# Reading a mixed acidic and greasy surface with a nanobody

Suppose a binding site places two acidic side chains among methionines, a leucine and prolines, then continues into a loop rich in glycine and aromatic residues. A binder has to cover the greasy parts, give the acids suitable partners, and use the hydrogen-bonding groups of the target's backbone. Which side chains can do all this at once?

The target is a DinB-like domain-containing protein from Chloroflexota, and the sequence shown may be only one domain of it. The binder is a nanobody, a single antibody domain that makes contact mostly through three loops, CDR1, CDR2 and CDR3. All structures and binding outcomes here are computed; none is measured.

Target sequence: MESNELIIDGLGRVNQLLHRVLKDLPFEMLNEMPSKDTNSISWLLWHLTRVQDHHLSDLEGVPQLWVSSNFYAQFEMDPNGDETGNGHTIEQVKAFNVKDSMLLTRYNDAVFARAKRYLPQLTCKDFNRVLDEPQYDPMPTVGVRLVSVLSDNTQHVGQALFVRGMLQGFGWRV

Starting nanobody: QVQLQESGGGLVQPGGSLRLSCAASGTIISLTGMGWYRQAPGKERELVASIFVNGNTYYAESVEGRFTISRDNVKNTLYLQMNSLKPEDTAMYYCRDYNTSSWGQGTQVTVSS

Backbone model:
């Protein structure tokens, strides 16, 4: 299995778990924060998809689907491509409200479909290309960035499954 | 098999109070999210209130401040305390077990004016 195939398989598992956490999810759970200092299911799934869209678009050198496919308008948000939810305050998480869980599945499906078209084009040499990000030492490679995206997405989709278990009960814990 | 039995409905004047009960068997209500829903004639069934496994509660905007959901884990019974009742609260009220998506048969609440 090549490195690009490993990343695709990992992101595909994230996509499958995103669909699972939203399947038959009662609406009252979608935006519920399980405690005052925690993220909601909707925020977690939006955030992870924003992270994938942001970084894969940057690596490929194309506009984010957030803007180019008007997802920002469907979410009733600004088209700001730098907004991924990173550093959001509790008040910003509370204000985050998705009215239809289908928006979350449509956005992740679109971003993952693009990843499946782009990632097979990457060679071993492409994975070793150093990104011009001087705020990091050492500066990350394409491969390091892709692992970072996969790690972020896996953590956040796992958190969403945990939150559903905290609210709904059995079937969402391990 | 989950069974949910609602009771405590009836006829009440505007501004009055009622307490609905949902006796559960075949499930442990402390281990599942539970909800109260209602359906008025000619309308879709709508959420009234939920209590989640972790104890968090959720209320529809139309009932917030007037209704209180609670549970008694010893009696395995869900409650809905309804205060300051309005004619718009007239409906069949159902309890729901989120884990199995099981419903009770309902109890009628009628607020006459």
């Amino acid at each position: 299995m090549e490195s690009n195939e490993l990343i695709i398989d990992g992101l595909g598992r994230v996509n499958q778990l995103l669909h699972r956490v939203l399947k038959d999810l009662p609406f009252e759970m979608l935006n519920e924060m399980p405690s005052k200092d925690t993220n909601s299911i909707s925020w977690l799934l939006w955030h992870l998809t924003r992270v994938q869209d942001h970084h894969l678009s940057d690596l490929e050198g194309v506009p984010q689907l957030w803007v180019s496919s008007n997802f920002y308008a469907q979410f009733e948000m600004d088209p700001n491509g730098d907004e991924t939810g990173n550093g959001h305050t509790i008040e910003q998480v509370k204000a985050f409200n998705v009215k239809d869980s289908m928006l979350l599945t449509r956005y992740n499906d679109a971003v993952f479909a693009r990843a499946k078209r782009y990632l097979p084009q990457l060679t071993c040499k492409d994975f070793n290309r150093v990104l011009d990000e001087p705020q990091y030492d050492p500066m990350p490679t394409v491969g390091v960035r892709l692992v970072s995206v996969l790690s972020d997405n896996t953590q956040h989709v796992g958190q969403a499954l945990f939150v559903r278990g905290m609210l709904q009960g059995f079937g969402w814990r391990v | 098999q989950v069974q949910l039995q609602e009771s405590g409905g009836g006829l009440v004047q505007p501004g009055g109070s009622l307490r609905l009960s949902c006796a559960a068997s075949g499930t442990i209500i402390s281990l599942t999210g539970m909800g109260w829903y209602r359906q008025a004639p000619g309308k879709e069934r709508e959420l009234v209130a939920s209590i989640f496994v972790n104890g968090n509660t959720y209320y529809a905007e139309s009932v917030e401040g007037r209704f209180t959901i609670s549970r008694d884990n010893v009696k395995n019974t869900l409650y809905l305390q309804m205060n300051s009742l309005k004619p718009e609260d007239t409906a069949m009220y159902y309890c729901r077990d989120y884990n199995t998506s099981s419903w009770g048969q309902g109890t009628q609440v009628t607020v006459s004016s």

Residues are numbered sequentially along each chain, not by an antibody scheme.

In the starting model, binder Phe52 and Tyr98 cover much of the greasy surface around target Met29, and Tyr98 also hydrogen-bonds to target Glu28. Binder Asn54 and Asn56 bond to the target loop at Glu32, Met33 and Pro34. Binder Gly33 and Val53 pair backbone to backbone with target Gln168 and Leu167. This design is the first parent, the design against which each variant is compared.

## The CDR1 and CDR2 surface over Met29 and Leu167

What happens when Gly33Ser in CDR1 is combined with Phe52Met in CDR2?

The variant ranks level with the parent, which stays in place. Ser33 keeps the backbone pairing with target Gln168 and adds a side-chain hydrogen bond to that residue's backbone. Met52 still touches Glu28, Met29, Glu32 and Leu167, as Phe52 does. Elsewhere, Tyr37 loses its hydrogen bond to Glu28 and Asn54 its backbone pairing with Met166. Gains and losses may roughly cancel, since methionine, like phenylalanine, is large and nonpolar.

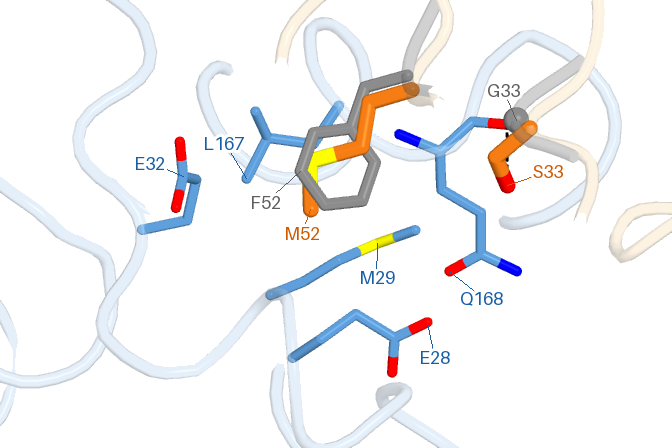
Binder substitutions Phe52Met and Gly33Ser near target Glu28, Met29, Glu32, Leu167 and Gln168, with old side chains gray, new ones orange and target residues blue. The close-ups each come from a single predicted structure, whose polar contacts are dashed; the text counts only contacts that most of the models share.

How does the same parent respond to two CDR2 substitutions, Val53Ala and Tyr58Lys?

Predicted affinity decreases, and the parent is kept. Ala53 retains the backbone pairing with target Leu167 but loses the side-chain contact. Tyr58 lies against target Glu28, whereas Lys58 only grazes Glu28 and Glu32. Hydrogen bonds from Ser50 to Glu28 and from Asn56 to Glu32 also disappear. Lysine's positive charge suits an acidic neighbor, but probably doesn't make up for the lost aromatic surface. The pairing leaves each substitution's share unknown.

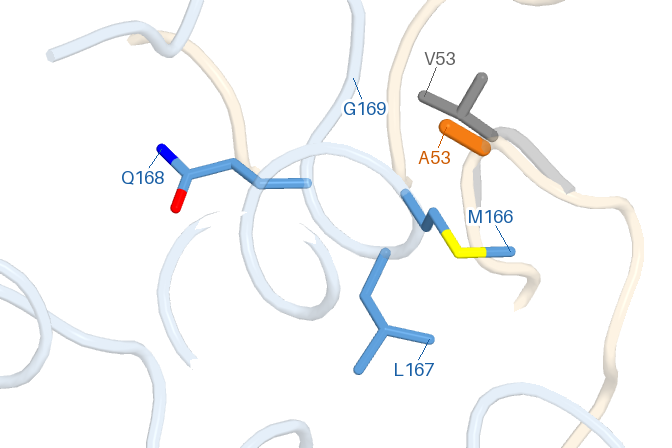
Binder substitution Val53Ala beside target Met166, Leu167, Gln168 and Gly169.

And if Asn54Ser and Tyr58Arg enter CDR2 together?

This variant ranks far worse, so the parent is unchanged. The model finds no dependable placement for it, so its new contacts can't be read. What is at stake is clear from the parent: the Asn54 side chain hydrogen-bonds to the backbone of target Pro34, its backbone pairs with Met166, and Tyr58 rests on Glu28. Serine is polar but shorter than asparagine, so it may not reach the same partner. Arg58 could contribute just as much to the fall.

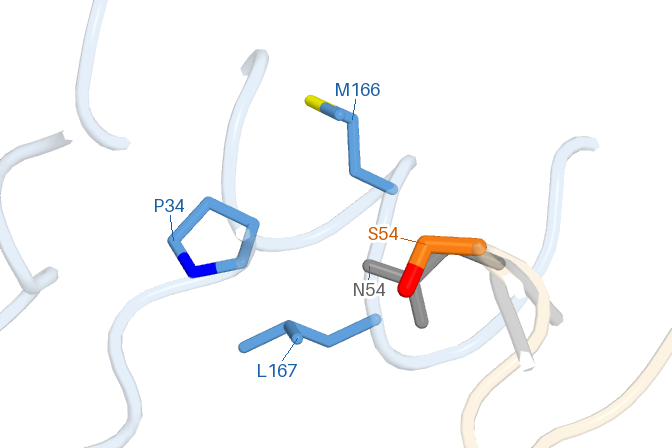
Binder substitution Asn54Ser near target Pro34, Met166 and Leu167.

## The tyrosines and asparagines around Glu28 and the 32–34 loop

Can tryptophan stand in for tyrosine at two places, through Tyr58Trp in CDR2 and Tyr98Trp in CDR3?

Predicted affinity drops sharply, and the parent remains. Tyr98 touches target Pro26, Glu28 and Met29, hydrogen-bonds to Glu28, and uses its backbone to bond to Gln168; Tyr58 also lies against Glu28. No reliable pose shows what the tryptophans do instead. Tryptophan is aromatic but bulkier, and it lacks tyrosine's hydroxyl, which may matter most at position 98. The two effects aren't separated.

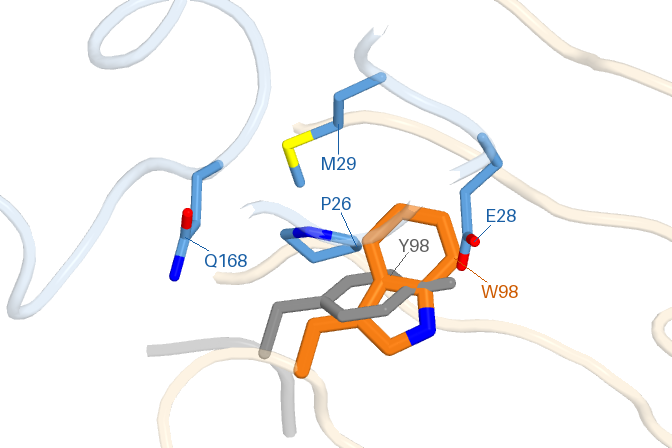
Binder substitution Tyr98Trp near target Pro26, Glu28, Met29 and Gln168.

What follows from Asn54Leu in CDR2 with Asn99Tyr in CDR3?

The variant ranks far worse than the parent, which carries on. In the parent, Asn54 bonds to the backbone of target Pro34 and pairs with Met166, while Asn99 sits against Gly169. Leucine has no polar side-chain group to replace the bond to Pro34, a likely part of the problem. With no trustworthy pose, the effect of the much larger Tyr99 can't be judged separately.

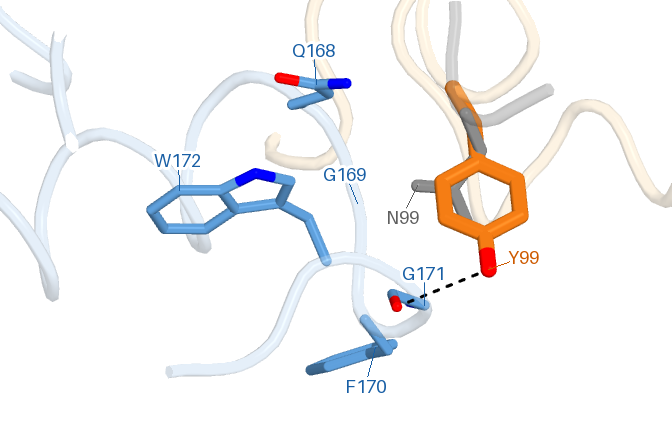
Binder substitution Asn99Tyr near target Gln168, Gly169, Phe170, Gly171 and Trp172.

Do Asn56Gly and Tyr58Ile, both in CDR2, preserve the grip on the acidic side of the site?

They don't in the model: predicted affinity falls by a large margin, and the parent stands. Asn56 hydrogen-bonds to the Glu32 side chain and to the backbone of Met33 and Pro34, while Tyr58 covers part of Glu28. Glycine has no side chain with which to make the Asn56 bonds, a plausible cause of the loss. Isoleucine also removes an aromatic ring, and the variant has no settled pose to divide the blame.

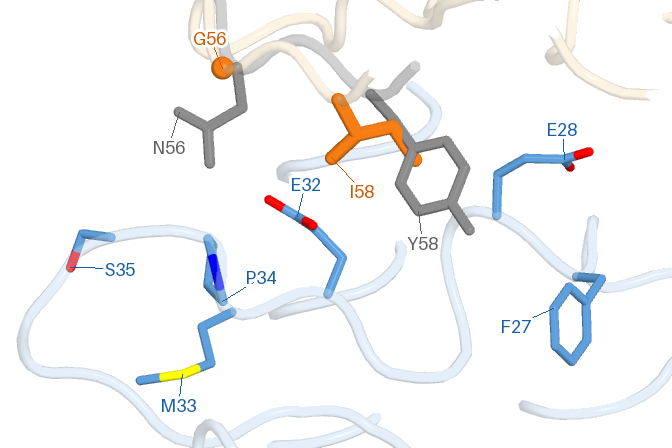
Binder substitutions Asn56Gly and Tyr58Ile near target Phe27, Glu28, Glu32, Met33, Pro34 and Ser35.

## Position 33 and the 166–170 stretch

What if Gly33Thr in CDR1 is joined by Arg96Tyr in CDR3?

Now the variant ranks better, and both substitutions pass into the new parent. Gly33 pairs through its backbone with target Gln168; Thr33 instead touches Met29 and hydrogen-bonds through its side chain to the backbone of Leu167. Arg96 makes only a marginal contact with Pro26, and Tyr96 makes no lasting one. Hydrogen bonds from Tyr37 and Ser50 to Glu28, and from the Tyr98 backbone to Gln168, are lost. The contacts therefore don't fully explain the gain, nor show which substitution supplies it.

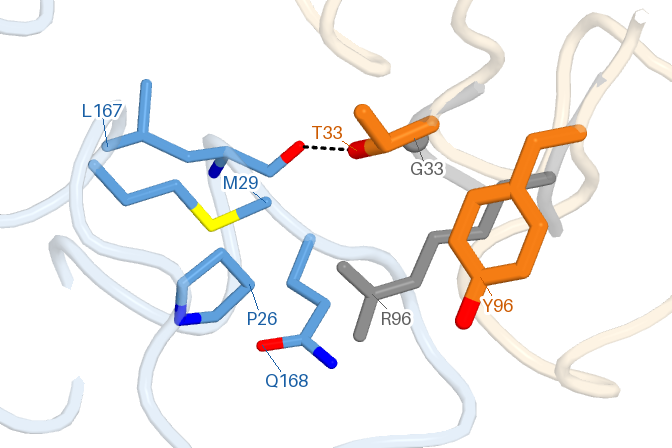
Binder substitutions Gly33Thr and Arg96Tyr near target Pro26, Met29, Leu167 and Gln168.

With Thr33 and Tyr96 in the parent, how do Ser50Ala and Val53Thr in CDR2 fare?

Worse than the parent in predicted rank, so neither is carried forward. Ser50 has only a faint contact with target Glu28, and Ala50 has none that lasts. Val53 touches Leu167 and Gln168 as well as pairing with the Leu167 backbone. Thr53 keeps that pairing, adds a side-chain hydrogen bond to the same backbone, and shifts its contact to Gly169. Perhaps the extra polar group is a poor trade for valine's nonpolar contact, though Ser50Ala may also contribute.

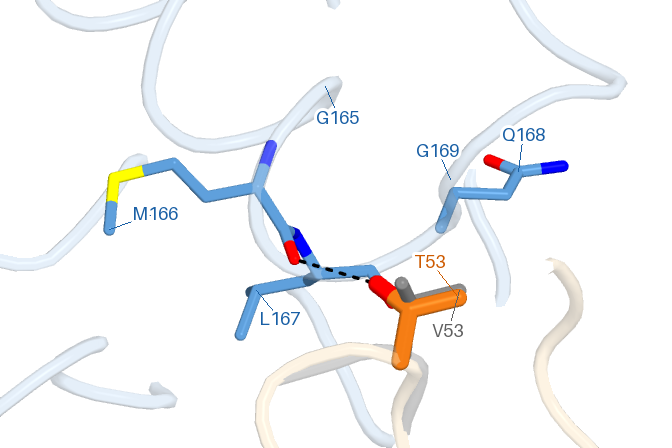
Binder substitution Val53Thr near target Gly165, Met166, Leu167, Gln168 and Gly169.

Can branched aliphatic side chains serve in CDR2, as Phe52Ile and Asn54Val?

The predicted outcome is a large loss of affinity, and the parent is retained. Phe52 spans target Glu28, Met29, Glu32 and Leu167, while the Asn54 side chain bonds to the backbone of Pro34. Valine can't form that hydrogen bond, and isoleucine offers less surface than phenylalanine. Either change could be responsible, because the model gives no dependable arrangement for the pair.

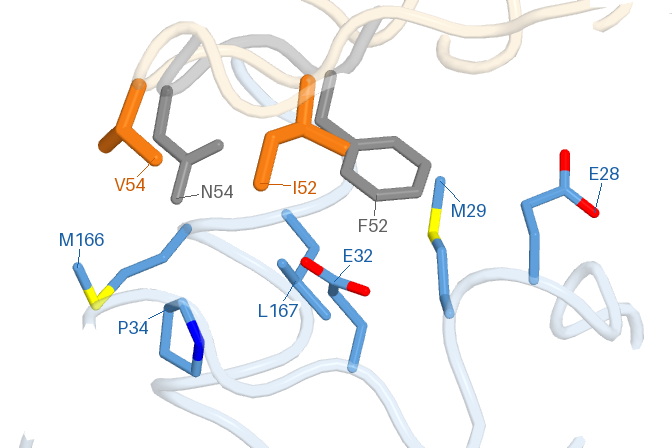
Binder substitutions Phe52Ile and Asn54Val near target Glu28, Met29, Glu32, Pro34, Met166 and Leu167.

What does Val53Thr do when its companion is Asn99Lys in CDR3?

This variant ranks far worse, leaving the parent in place. Its pose is readable, and it even shows added contacts: the Thr53 side chain bonds to the backbone of target Met166 and Leu167, and Lys99 lies against Phe170, where Asn99 only brushes Gln168. Contact alone therefore doesn't explain the fall. One possibility is that lysine's charge is poorly matched to the greasy Phe170, but the pair doesn't isolate that effect.

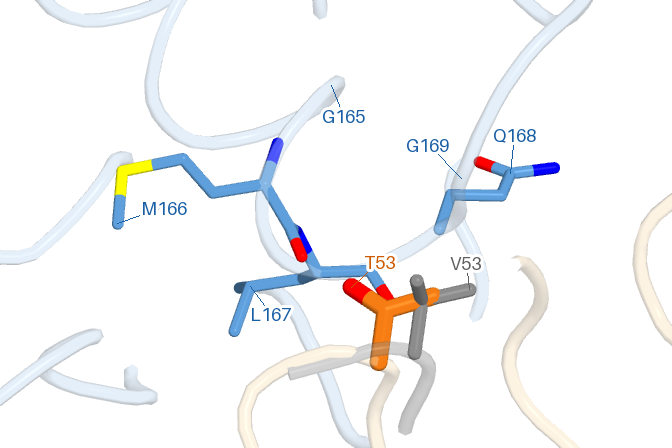
Binder substitution Val53Thr near target Gly165, Met166, Leu167, Gln168 and Gly169.

## The polar contacts at Glu28 and Glu32

How does the site take Ser50Asp and Tyr58Phe, two CDR2 substitutions near Glu28?

Badly, according to the model: the variant ranks far below the parent, which is kept. Ser50 lightly touches target Glu28, and Tyr58 rests on it. Aspartate brings a second negative charge toward that glutamate, so repulsion is a reasonable suspect. Phe58 keeps the ring but loses the hydroxyl. Its own effect stays hidden, as no clear pose emerges.

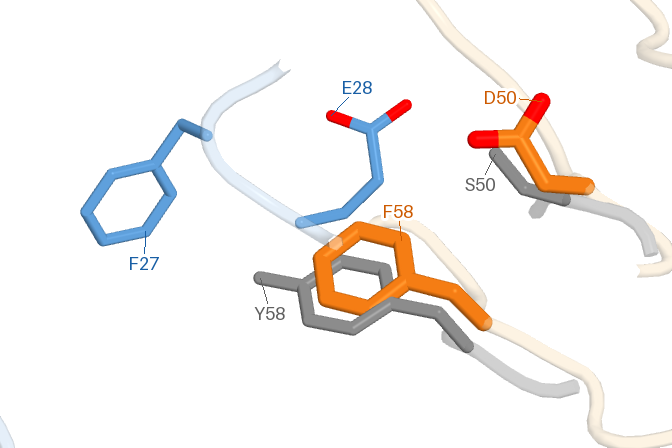
Binder substitutions Tyr58Phe and Ser50Asp near target Phe27 and Glu28.

Would Asn56His in CDR2 and Tyr98Asn in CDR3 keep the polar network together?

Predicted affinity decreases greatly, and the parent doesn't change. Asn56 bonds to target Glu32 and to the backbone of Met33 and Pro34. Tyr98 joins a hydrogen bond to Glu28 with broad contact over Pro26, Glu28 and Met29. Asparagine is polar but small and not aromatic, so it probably can't replace that coverage. Histidine's part is unresolved, since the variant has no reliable placement.

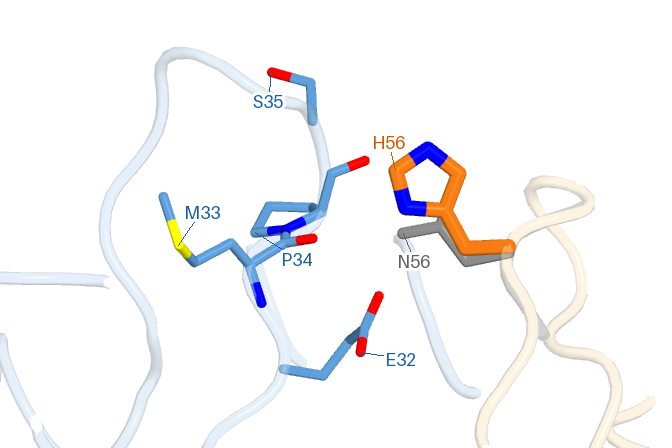
Binder substitution Asn56His near target Glu32, Met33, Pro34 and Ser35.

## Backbone pairing through CDR1 and CDR2

What if Thr33Gly restores the original CDR1 residue while Val53Ala trims CDR2?

The variant ranks better than the parent and replaces it, with Tyr96 still present. Thr33 gives up its contact with target Met29 and its bond to the Leu167 backbone, while Gly33 pairs again with Gln168. Ala53 keeps the Leu167 pairing without valine's side-chain contacts. Meanwhile Leu31 pairs with the Phe170 backbone, Tyr37 bonds to Glu28, and the Tyr98 backbone bonds to Gln168. Two smaller side chains may let these bonds form together, but the credit can't be split between them.

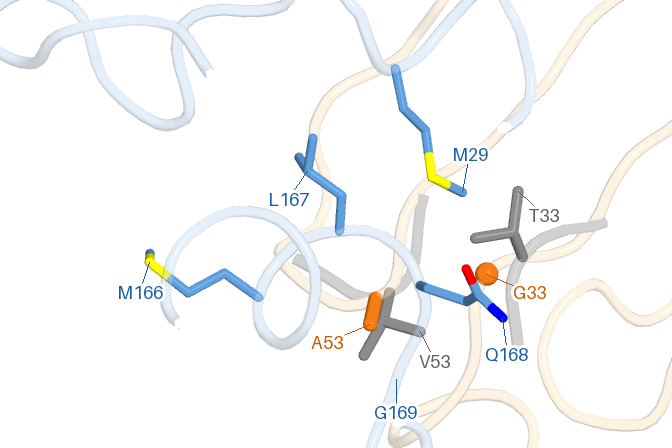
Binder substitutions Val53Ala and Thr33Gly near target Met29, Met166, Leu167, Gln168 and Gly169.

Against this new parent, what do Ser50Arg in CDR2 and Tyr98Phe in CDR3 do?

Together they rank far worse, so the parent holds. Tyr98 bonds to target Glu28 while covering Pro26, Glu28 and Met29; phenylalanine keeps the ring but can't make the side-chain hydrogen bond. That loss is a likely contributor. Arg50 has a charge opposite to Glu28, yet it is far larger than serine, and no confident structure shows where it goes.

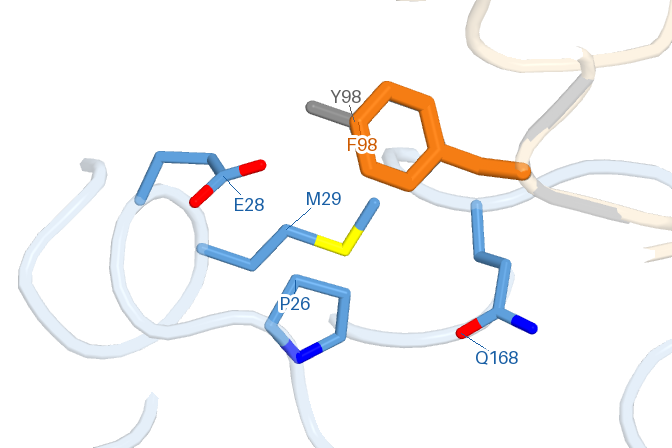
Binder substitution Tyr98Phe, laid onto the earlier design's pose, near target Pro26, Glu28, Met29 and Gln168.

Is a hydroxyl welcome on both loops, with Gly33Ser in CDR1 and Phe52Tyr in CDR2?

Predicted affinity falls steeply, and the parent is unchanged. Gly33 pairs with the backbone of target Gln168, and Phe52 covers Glu28, Met29, Glu32 and Leu167. Tyrosine adds a polar group to a largely greasy contact, which may be unfavorable. Ser33 ranks level beside Met52 in the earlier parent, so it isn't always harmful, but the background differs here and the cause remains open.

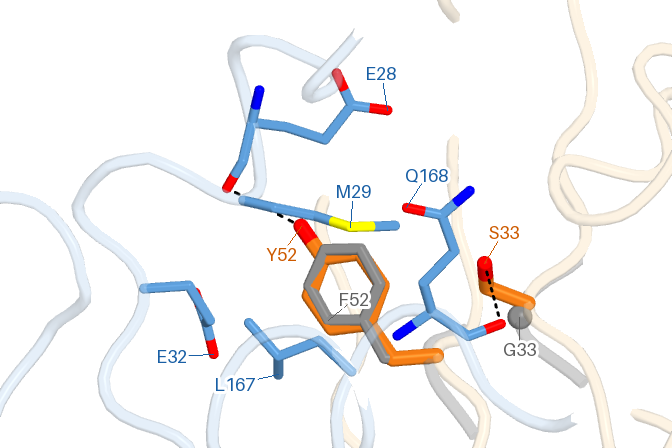
Binder substitutions Phe52Tyr and Gly33Ser near target Glu28, Met29, Glu32, Leu167 and Gln168.

What if Leu31Phe in CDR1 accompanies Phe52Ile in CDR2?

The pair ranks far worse than the parent, which stays. Leu31 pairs backbone to backbone with target Phe170, and Phe52 spans the surface from Glu28 to Leu167. Isoleucine's smaller, nonaromatic side chain probably covers that surface less well. Whether Phe31 disturbs the backbone pairing can't be told, because the model doesn't place the variant reliably.

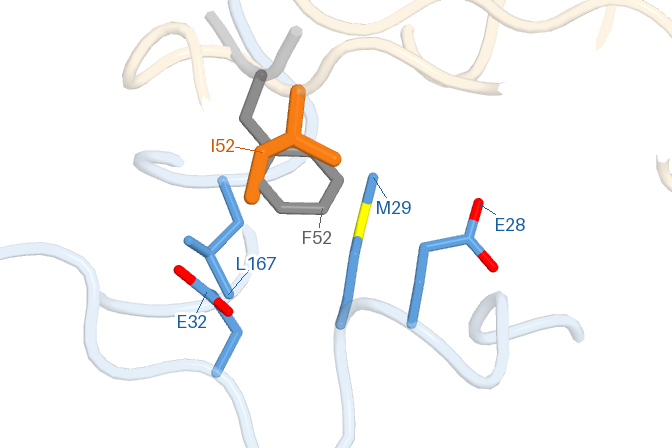
Binder substitution Phe52Ile near target Glu28, Met29, Glu32 and Leu167.

Can Gly33Asn in CDR1 and Ser50His in CDR2 add useful polar groups?

No gain appears: predicted affinity decreases sharply, and the parent is kept. Gly33 pairs with the Gln168 backbone, while Ser50 has only a light contact with target Glu28. Both replacements are considerably larger, so crowding is a plausible reason. Without a trustworthy pose, it remains a guess, and neither substitution can be singled out.

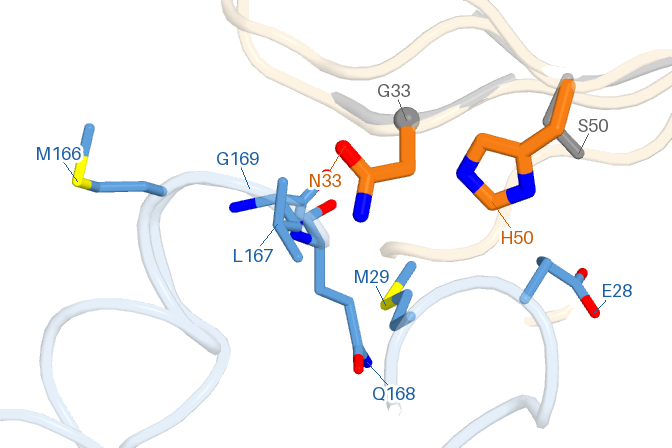
Binder substitutions Gly33Asn and Ser50His, laid onto the earlier design's pose, near target Glu28, Met29, Met166, Leu167, Gln168 and Gly169.

And what of tyrosine at both Asn54 in CDR2 and Asn99 in CDR3, as Asn54Tyr and Asn99Tyr?

The variant ranks far worse, and the parent remains. Asn54 bonds through its side chain to the backbone of target Pro34 and pairs with Met166; Asn99 bonds through its side chain to the backbone of Phe170. Tyrosine is polar too, but its bulk may prevent it from taking over either role. The model gives no settled pose to test that idea.

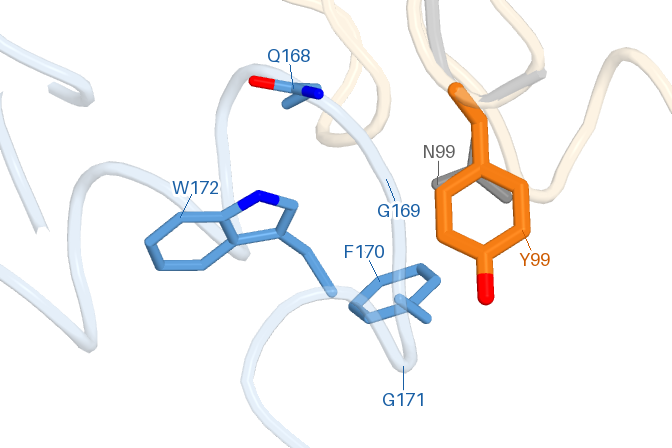
Binder substitution Asn99Tyr near target Gln168, Gly169, Phe170, Gly171 and Trp172.

## The complete interface

The best-ranked design is the last parent. It differs from the starting nanobody by Val53Ala and Arg96Tyr, and it ranks better than that start. Its modelled interface carries moderate confidence.

Final nanobody: QVQLQESGGGLVQPGGSLRLSCAASGTIISLTGMGWYRQAPGKERELVASIFANGNTYYAESVEGRFTISRDNVKNTLYLQMNSLKPEDTAMYYCYDYNTSSWGQGTQVTVSS

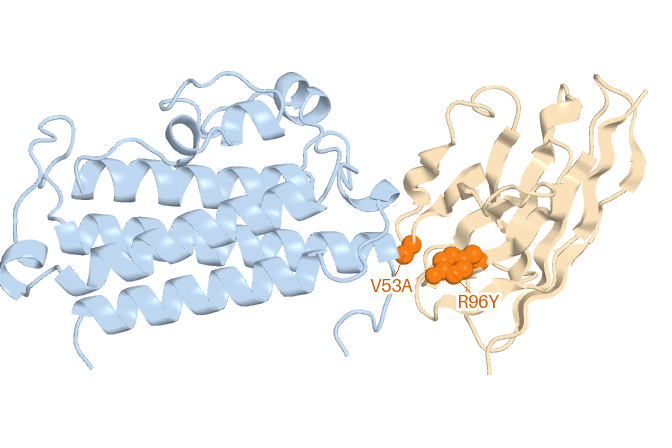
The whole final complex, with the target pale blue, the binder pale orange, and the side chains that differ from the start shown as orange spheres.

What does this target want from a binder? The predictions favor a broad nonpolar side chain at position 52, where Phe52 covers target Met29 and Leu167 between the two glutamates. Methionine ranks level there in one pairing, while both variants with isoleucine and the one with tyrosine rank far worse. At position 98, tyrosine combines aromatic coverage with a hydrogen bond to Glu28; tryptophan, phenylalanine and asparagine all appear in variants that rank far worse. Tyrosine is also favored at 58, where no replacement ranks well, though each came with a partner.

The loop at Glu32 to Pro34 favors asparagine at 54 and 56, whose side chains reach its backbone. Asn99 is likewise favored beside Phe170, with tyrosine and lysine best avoided.

Near target Gln168 and Leu167, small residues suit the backbone pairing. Glycine at 33 and alanine at 53 are in the best design, but the background matters: threonine at 33 also appears in a better-ranked variant, and alanine at 53 in a worse-ranked one. Threonine at 53 ranks worse in both its pairings. At 50, the predictions favor keeping the small serine over alanine and, more strongly, over charged or bulky groups. Tyr96 accompanies both improvements without a steady contact of its own, so its benefit remains plausible but unexplained.